The target is a nuclear transport factor 2 family protein from Flavobacteriaceae. Its site spans helices, strands and loops, mixing hydrophobic side chains with polar and charged ones.

Target sequence: MKFFASCALLIYTSLCFAQGPAKPISDEILESIKKDVWIPFMEAYDQLDSQKIKSIHTKDIVRQMVDQNKIETGENYLENFGGFLASVKDHGNKLGIAFAILNTAINETEDVAIQTGYYQLSSQNEGDPSLIVRGYGYFNVGLRKENGTWKIWMDSDKHTDISEDDFNNCEIIYKL

The binder is a nanobody, starting from: EVQLVESGGGLVQAGGSLRLSCVASGIDSDDDYMAWYRQPPGNERDWVATIFRWLTIYADSVKGRFTVSRDNAKNTLYLQMNSLEPEDTATYYCWDEFHKIWGQGTLVTVSS

A model of the two together, with the target as the first chain:
């Protein structure tokens, strides 16, 4: 009499080793980051406001210029960024920027986040009838709370060749 | 120590083209914001164009005729000037916003 040990090698690989969908980020978190960072960012471009663009960053900001294989840091970077907006203002030009948010990740204590997305950059020379879209970038930003306010502590970006339709078809778009 | 050296200036007929170069030496990290200016004979220095990251912005007088580009491997900023006019006659300077420095300039003369 033979023992049939049916080794049901129950296929442990078929038991839910597929990951479920990632937990969605709460609308409250997205709105708080939008209010503290992305709206002021767009306003700083619209108003050419050097102090506003600097204020949404931490003092120890790390800027990665992917297209250039370079890093700028700290207050020197912020003065350069503010100086750019001031120069555009002095030359009588205008700027605009819009954002598409593709992904958000947040830590358990909800005080550090990473967002990736696209930005749409526009400018208007003196004599142009309106802002003209100049192109798009891809960004990764590190965000953390300082005294209850979200700020950018890391900003990595590069030029990207997406179309206006690609940008406009994103789920989350911020524009003024 | 950082230096900017412009080159490529010269005499050209109206309707012609030139490409100016601005080579940065000793610069490692501050290419993010650079500009071209020009000083016509007997006049003040005028802004021509700016590059910030990948964005380029032009003065109205040169829009559509001049193009700024950058070769990061060579630490070189370029100004391609097409459809030149006698009013483009000037000494052309590059400017580094981070270091607050000018190059020595290169003279462009456009003859009618």
């Amino acid at each position: 009499m033979k023992f049939f040990a049916s080794c049901a090698l129950l296929i442990y690989t078929s038991l839910c080793f597929a990951q479920g969908p990632a937990k969605p980020i709460s609308d409250e978190i997205l709105e708080s980051i939008k209010k503290d960072v992305w709206i002021p960012f767009m306003e700083a471009y619209d108003q050419l406001d050097s102090q506003k663009i600097k204020s949404i960053h931490t003092k120890d900001i790390v800027r990665q210029m992917v297209d250039q294989n370079k890093i700028e840091t700290g207050e020197n970077y912020l003065e350069n960024f503010g100086g750019f907006l001031a120069s555009v203002k002095d030359h009588g030009n205008k700027l605009g920027i819009a954002f598409a948010i593709l992904n958000t990740a947040i830590n358990e204590t909800e005080d550090v986040a990473i967002q990736t997305g696209y930005y749409q950059l526009s400018s208007q020379n003196e004599g142009d009838p309106s802002l003209i879209v100049r192109g798009y970038g891809y960004f990764n930003v590190g965000l953390r709370k300082e005294n209850g306010t979200w700020k950018i502590w890391m900003d990595s970006d590069k030029h990207t060749d997406i179309s206006e339709d690609d940008f406009n078809n994103c789920e989350i778009i911020y524009k003024l | 120590e950082v230096q900017l050296v412009e080159s490529g200036g010269g005499l050209v007929q109206a309707g012609g083209s030139l490409r100016l170069s601005c080579v940065a030496s000793g610069i490692d990290s501050d290419d993010d914001y650079m500009a071209w200016y020009r000083q016509p004979p007997g006049n003040e220095r005028d802004w021509v164009a700016t590059i910030f990251r990948w964005l380029t912005i032009y003065a109205d007088s040169v829009k559509g005729r001049f193009t700024v580009s950058r070769d990061n491997a060579k630490n070189t900023l370029y100004l391609q000037m097409n459809s030149l006019e006698p009013e483009d006659t000037a000494t052309y300077y590059c400017w580094d916003e981070f270091h607050k420095i000018w190059g020595q300039g290169t003279l462009v003369t456009v003859s009618s």

Every structure and binding outcome here is a model's in silico prediction, not a measurement. Numbering is sequential along each chain rather than by an antibody scheme. Each candidate is compared with its parent, the best design so far.

## Candidate 1: position 98

In the binder's CDR3, Phe98 rests against target Asn80's helical neighbour, Asn76. What does aspartate in place of Phe98 do?

Prediction: The candidate ranks higher and becomes the parent. Asp98 hydrogen-bonds to target Asn80, which probably outweighs sitting near the target's like-charged Glu72.

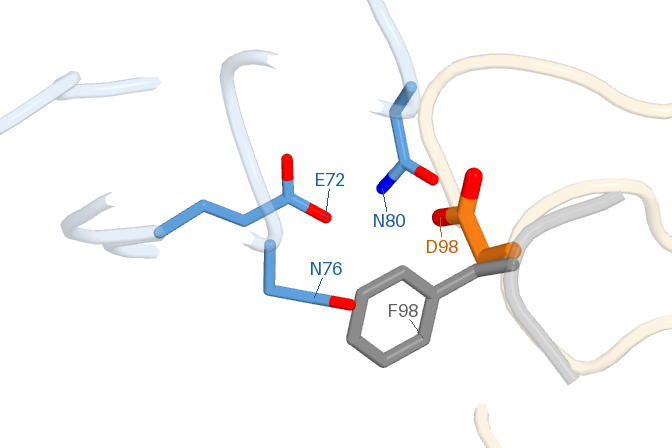
Aspartate (orange) in place of Phe98 (gray), with target Glu72, Asn76 and Asn80 (blue). The close-ups each come from a single predicted structure, whose polar contacts are dashed; the description keeps to bonds found in a majority of the models.

## Candidate 2: positions 32, 57 and 98

Binder Asp32 forms a salt bridge with target Arg63, Ile57 contacts target Phe84, and Asp98 bonds to target Asn80. What about phenylalanine in place of Asp32, leucine in place of Ile57 and histidine in place of Asp98?

Prediction: This combination underperforms in silico. Phe32 meets target Glu72 and Asn80, while Leu57 and His98 make only glancing contact. Losing the aspartates' polar bonds may matter, but no change is isolated.

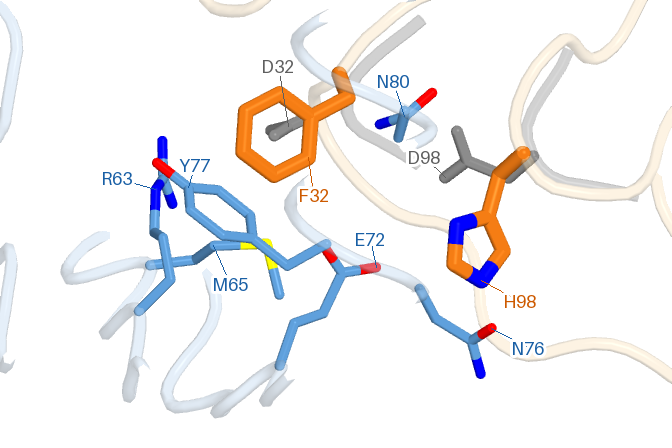
Phenylalanine in place of Asp32 and histidine in place of Asp98, with target Arg63, Glu72 and Asn80.

## Candidate 3: position 52

Phe52 of CDR2 lies against target Phe81 and Phe84. How does histidine in place of Phe52 fare?

Prediction: It is predicted to boost binding and is kept. His52 retains both aromatic partners, and binder Arg53 gains salt bridges to target Asp155 and Asp157, so the benefit may be indirect.

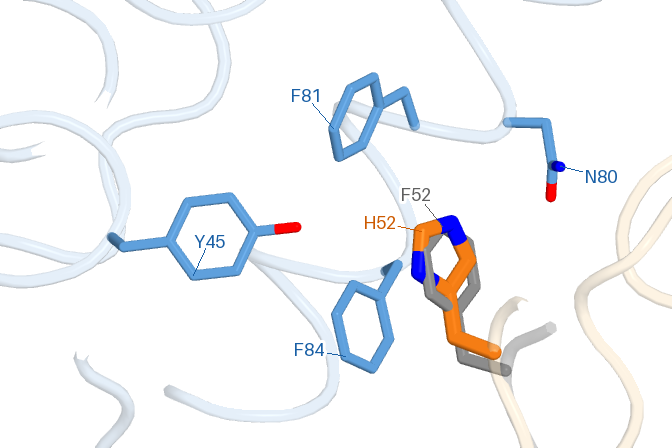
Histidine in place of Phe52, with target Phe81 and Phe84.

## Candidate 4: positions 30 and 57

Binder Asp30 grazes target Met65, and Ile57 now only brushes the area around target Phe84. What follows from leucine in place of both Asp30 and Ile57?

Prediction: The pair ranks higher and carries forward. Leu57 settles against target Phe84, Leu30 makes little contact, and binder Ser29 bonds to the backbone of target Gln68. Either change could be responsible.

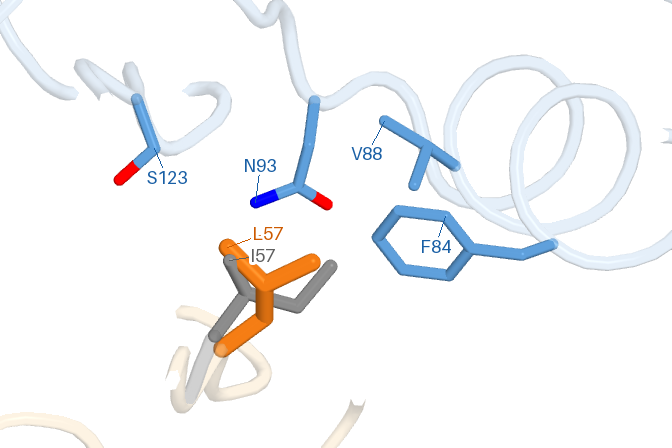
Leucine in place of Ile57, with target Phe84 and Val88.

## Candidate 5: position 32

Binder Asp32 pairs with the target's Arg63, touches its Met65 and hydrogen-bonds to its Gln68. What happens with proline in place of Asp32?

Prediction: The change is predicted to be harmless, and the parent stays. Pro32 leans on target Met65 and Lys70, packing that perhaps offsets the lost polar bonds.

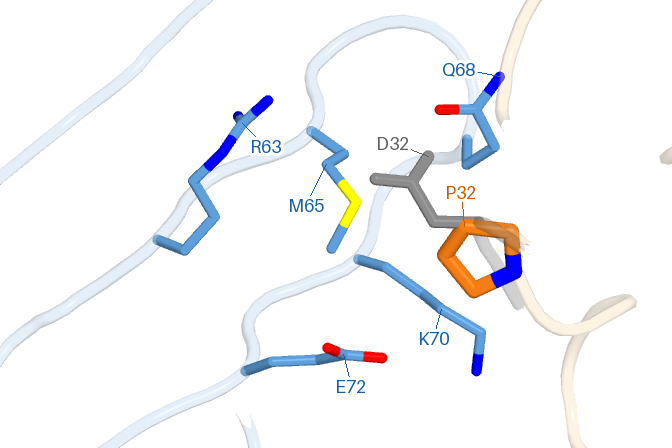
Proline in place of Asp32, with target Arg63, Met65 and Lys70.

## Candidate 6: positions 33 and 99

Binder Tyr33 contacts the target's Phe84 and bonds to its Ser87, while binder His99 has no steady partner. What of tryptophan in place of Tyr33 and arginine in place of His99?

Prediction: The candidate ranks about level and is set aside. Trp33 covers target Gly83, Phe84 and Ser87, while Arg99 approaches the target's positive Lys70. Packing and repulsion may cancel.

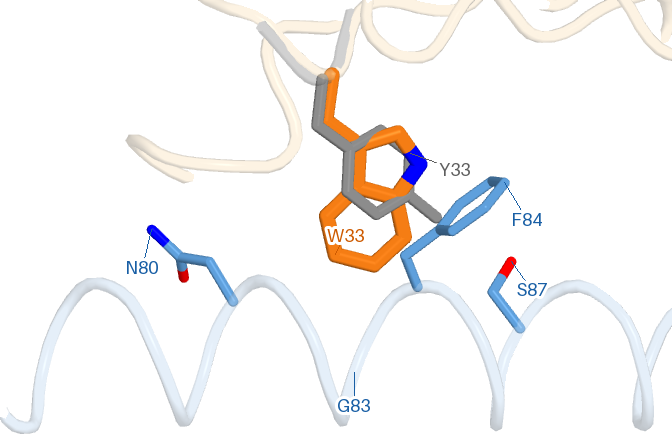
Tryptophan in place of Tyr33, with target Gly83, Phe84 and Ser87.

## Candidate 7: positions 32, 33 and 53

Binder Arg53 bonds to target Tyr77, Asp155 and Asp157 and presses against the target's like-charged Arg63. Asp32 and Tyr33 have the contacts just described. How do proline in place of Asp32, tryptophan in place of Tyr33 and glycine in place of Arg53 combine?

Prediction: The trio outperforms the parent in silico and replaces it. Pro32 and Trp33 pack much as before, with Trp33 also reaching target Asn80, and Gly53 hardly contacts anything. Relief of arginine repulsion is plausible, but glycine is never tested alone.

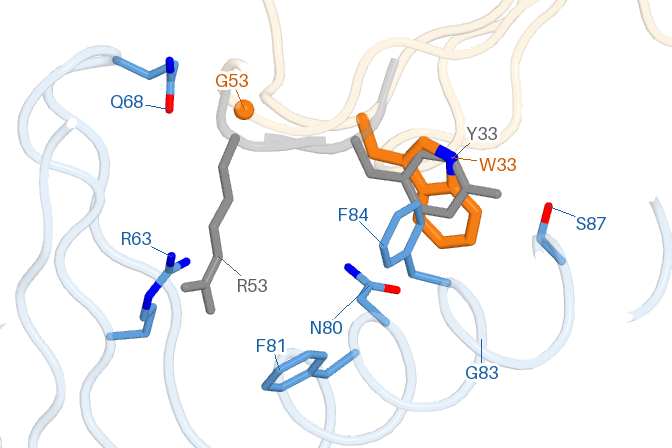
Tryptophan in place of Tyr33 and glycine in place of Arg53, with target Arg63, Asn80 and Phe84.

## Candidate 8: position 55

Leu55 of CDR2 nestles against target Leu121 and Arg134. What does proline in place of Leu55 bring?

Prediction: It ranks far lower, and the model cannot place the binder reliably. Proline may both remove leucine's packing and distort the loop by restricting its backbone.

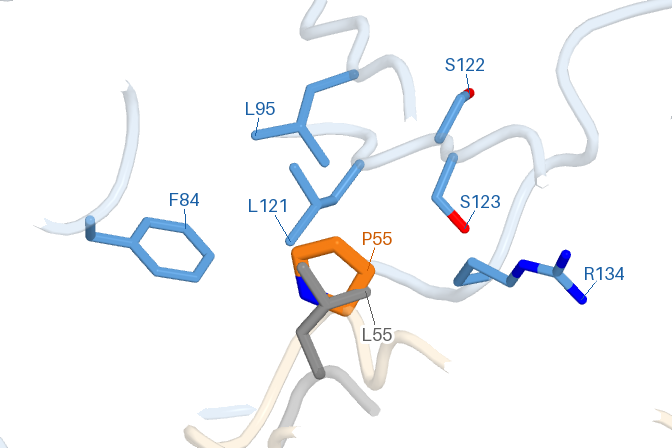
Proline in place of Leu55, overlaid on the parent's pose, with target Leu121 and Arg134.

## Candidate 9: positions 31 and 97

Binder Asp31 forms a salt bridge with target Lys70, and binder Glu97 has no lasting contact. What about serine in place of Asp31 and glycine in place of Glu97?

Prediction: Together they are predicted to be helpful, and both are kept. Neither new residue touches much, but binder Leu30 and Tyr37 gain hydrogen bonds to target Gln68 and His91, and Pro32 reaches target Glu72. The binder may be seated better overall.

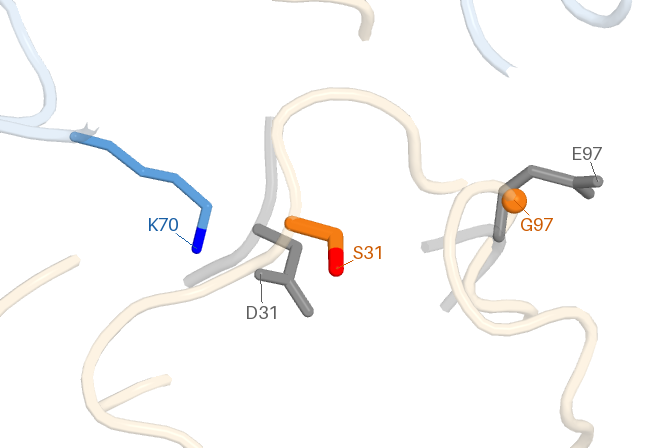
Serine in place of Asp31 and glycine in place of Glu97, with target Lys70.

## Candidate 10: positions 55 and 57

Binder Leu55 contacts target Leu121 and Arg134, and Leu57 contacts target Phe84 and Val88. How do arginine in place of Leu55 and lysine in place of Leu57 fare?

Prediction: They are predicted to diminish binding greatly, and no trustworthy arrangement emerges. Burying positive charges against hydrophobic surface, near target Arg134, is a likely cause.

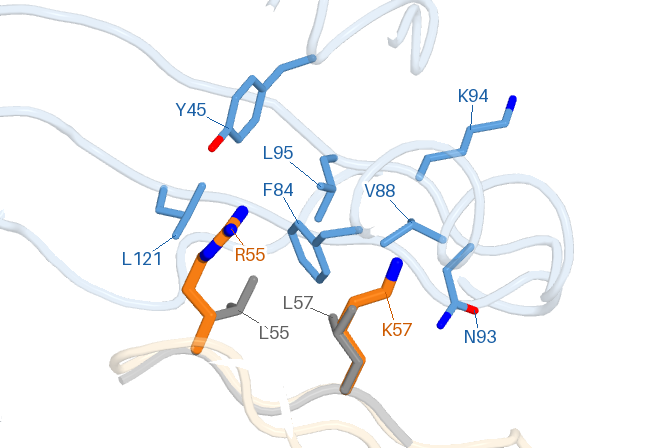
Arginine in place of Leu55 and lysine in place of Leu57, overlaid on the parent's pose, with target Phe84, Val88 and Leu121.

## Candidate 11: positions 32 and 33

Binder Pro32 touches target Met65, Lys70 and Glu72, and Trp33 covers target Gly83, Phe84 and Ser87. What comes of tyrosine in place of Pro32 and histidine in place of Trp33?

Prediction: The ranking hardly moves, so the parent stands. Tyr32 bonds to target Arg63, possibly compensating for the smaller His33, which keeps only target Phe84.

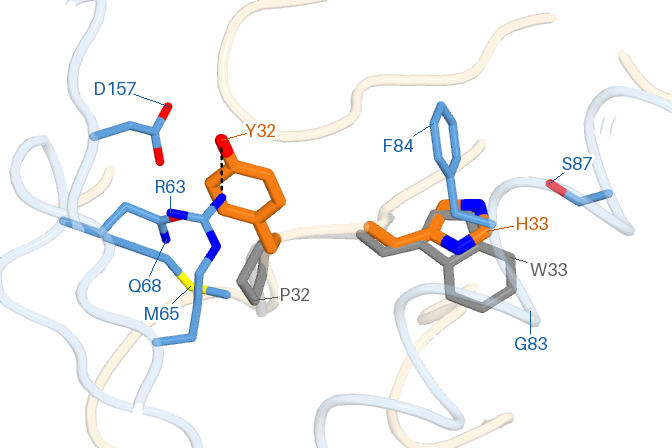
Tyrosine in place of Pro32 and histidine in place of Trp33, with target Arg63, Met65 and Phe84.

## Candidate 12: positions 31, 57 and 97

Binder Ser31 and Gly97 skim target Gln68 and Asn80 respectively, while Leu57 sits on target Phe84 and Val88. What of lysine in place of Ser31, phenylalanine in place of Leu57 and alanine in place of Gly97?

Prediction: The set ranks lower. Lys31 pairs with target Glu72 and Phe57 spreads further, but binder Ser29 and Leu30 lose hydrogen bonds to target Lys70 and Gln68. Added bulk may shift CDR1, though the contacts do not settle the cause.

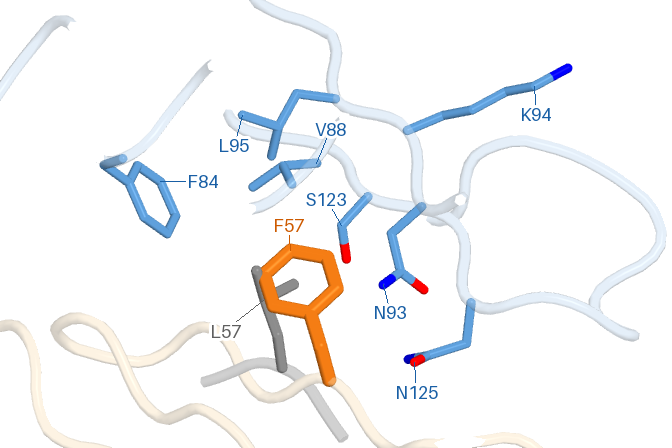
Phenylalanine in place of Leu57, with target Phe84, Val88 and Leu95.

## Candidate 13: position 32

With binder Pro32 resting on target Met65, Lys70 and Glu72, what does histidine in place of Pro32 do?

Prediction: It matches the parent in silico and is not adopted. His32 keeps target Met65 and bonds to target Gln68, perhaps balancing binder Ser29's lost bonds to target Lys70.

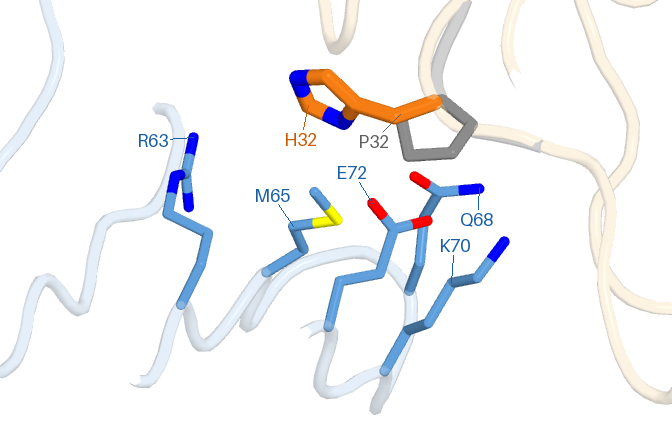
Histidine in place of Pro32, with target Met65, Gln68 and Lys70.

## Candidate 14: position 54

Trp54 of CDR2 hydrogen-bonds to target Tyr119 and lies among target Leu121, Arg134, Gly135, Tyr136 and His159. What happens with threonine in place of Trp54?

Prediction: The change is predicted to be harmful. Thr54 merely grazes target His159, apparently too small to fill the space the indole ring occupies.

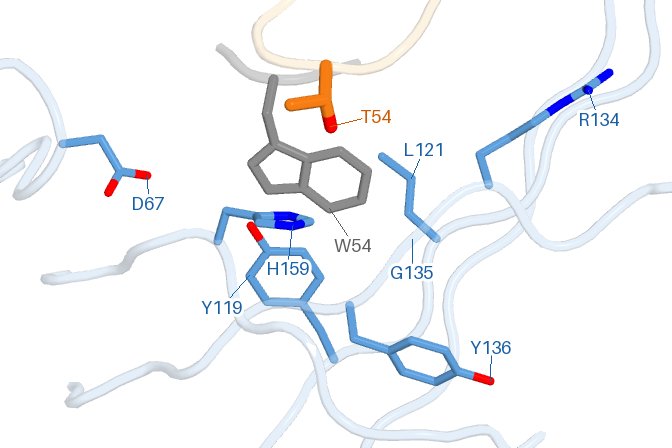
Threonine in place of Trp54, with target Tyr119, Leu121 and His159.

## Candidate 15: positions 32, 52 and 98

Binder Pro32, His52 and Asp98 have partners including target Met65, Phe84 and Asn80 respectively. What about glutamate in place of both Pro32 and Asp98, with tyrosine in place of His52?

Prediction: Predicted binding is about unchanged, and the parent remains. Glu32 and Glu98 form salt bridges with target Arg63 and Lys70, and Tyr52 adds target Phe81. Hydrogen bonds lost by binder Ser29 and Tyr37 may offset these gains.

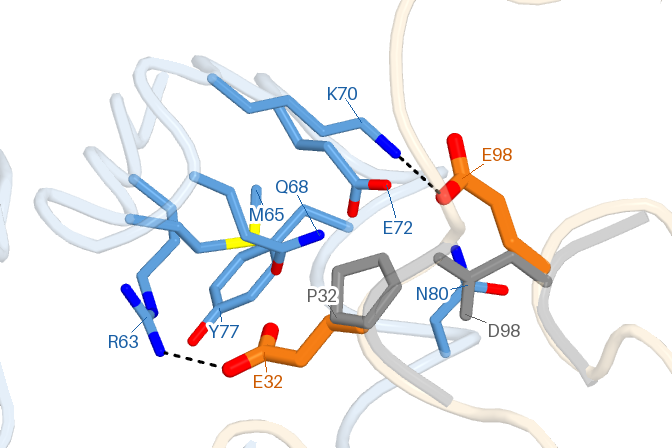
Glutamate in place of Pro32 and Asp98, with target Arg63, Lys70 and Asn80.

## Candidate 16: position 32

Binder Pro32 still spans target Met65, Lys70 and Glu72. How does flexible methionine in place of Pro32 compare?

Prediction: It ranks alongside the parent, which stays. Met32 holds on to target Met65, suggesting that quite different side chains can serve here.

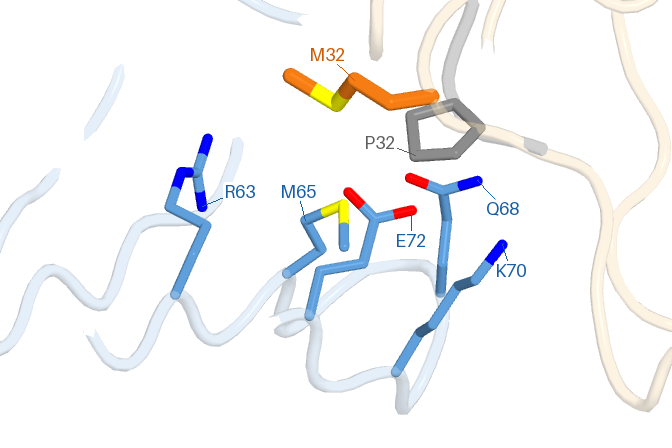
Methionine in place of Pro32, with target Met65, Lys70 and Glu72.

## Candidate 17: positions 54 and 57

Binder Trp54 occupies the patch around target Tyr119, and Leu57 meets target Phe84 and Val88. What follows from asparagine in place of Trp54 and methionine in place of Leu57?

Prediction: The pair underperforms badly in silico. Met57 preserves leucine's contacts, but Asn54 retains only target His159. Losing the large ring probably hurts, as with threonine, although methionine may contribute.

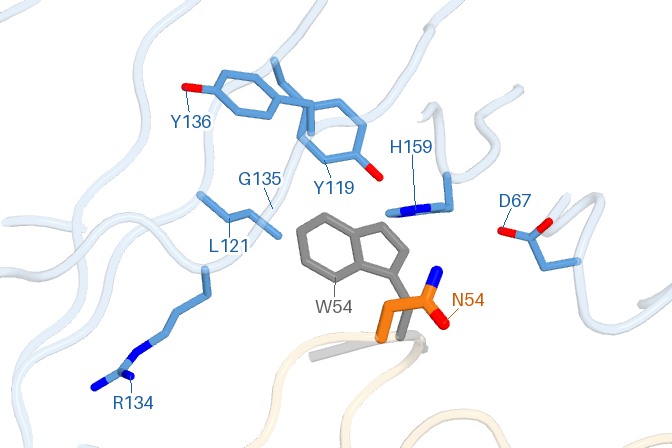
Asparagine in place of Trp54, with target Tyr119, Tyr136 and His159.

## What this target wants

The best design is candidate 9, which ranks far higher than the start and has a confidently predicted interface. It carries Leu30, Ser31, Pro32, Trp33, His52, Gly53, Leu57, Gly97 and Asp98.

Final sequence: EVQLVESGGGLVQAGGSLRLSCVASGIDSLSPWMAWYRQPPGNERDWVATIHGWLTLYADSVKGRFTVSRDNAKNTLYLQMNSLEPEDTATYYCWDGDHKIWGQGTLVTVSS

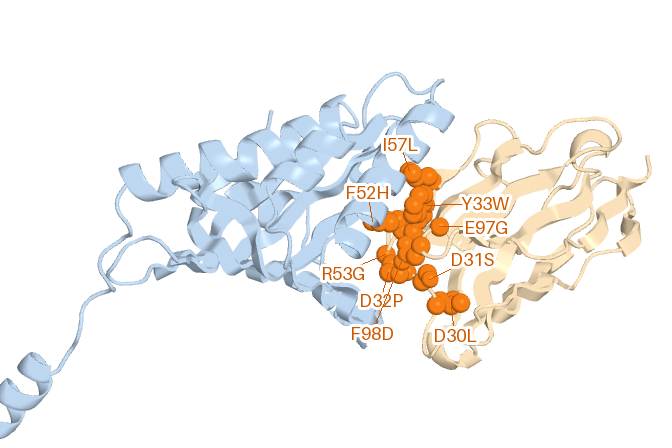
The final complex, with the target pale blue, the binder pale orange and side chains that differ from the start as orange spheres.

The predictions favor a hydrophobic core in CDR2: tryptophan at 54 against target Tyr119 and its neighbours, leucine at 55 against target Leu121 and Arg134, and leucine at 57 against target Phe84 and Val88. Aromatic rings at binder positions 33 and 52 also meet target Phe84, with histidine preferred to phenylalanine at 52.

Around this core, they favor an acidic residue at binder position 98 beside target Asn80. Position 32 accepts varied side chains, and all those tolerated touch target Met65. Uncharged residues at 30, 31, 53 and 97 are favored only as parts of combined changes.

The predictions argue against small polar residues at 54, proline at 55, and positive charges at 55 and 57 together. Extra salt bridges at the edge bring no dependable predicted gain, so preserving the CDR2 packing comes first.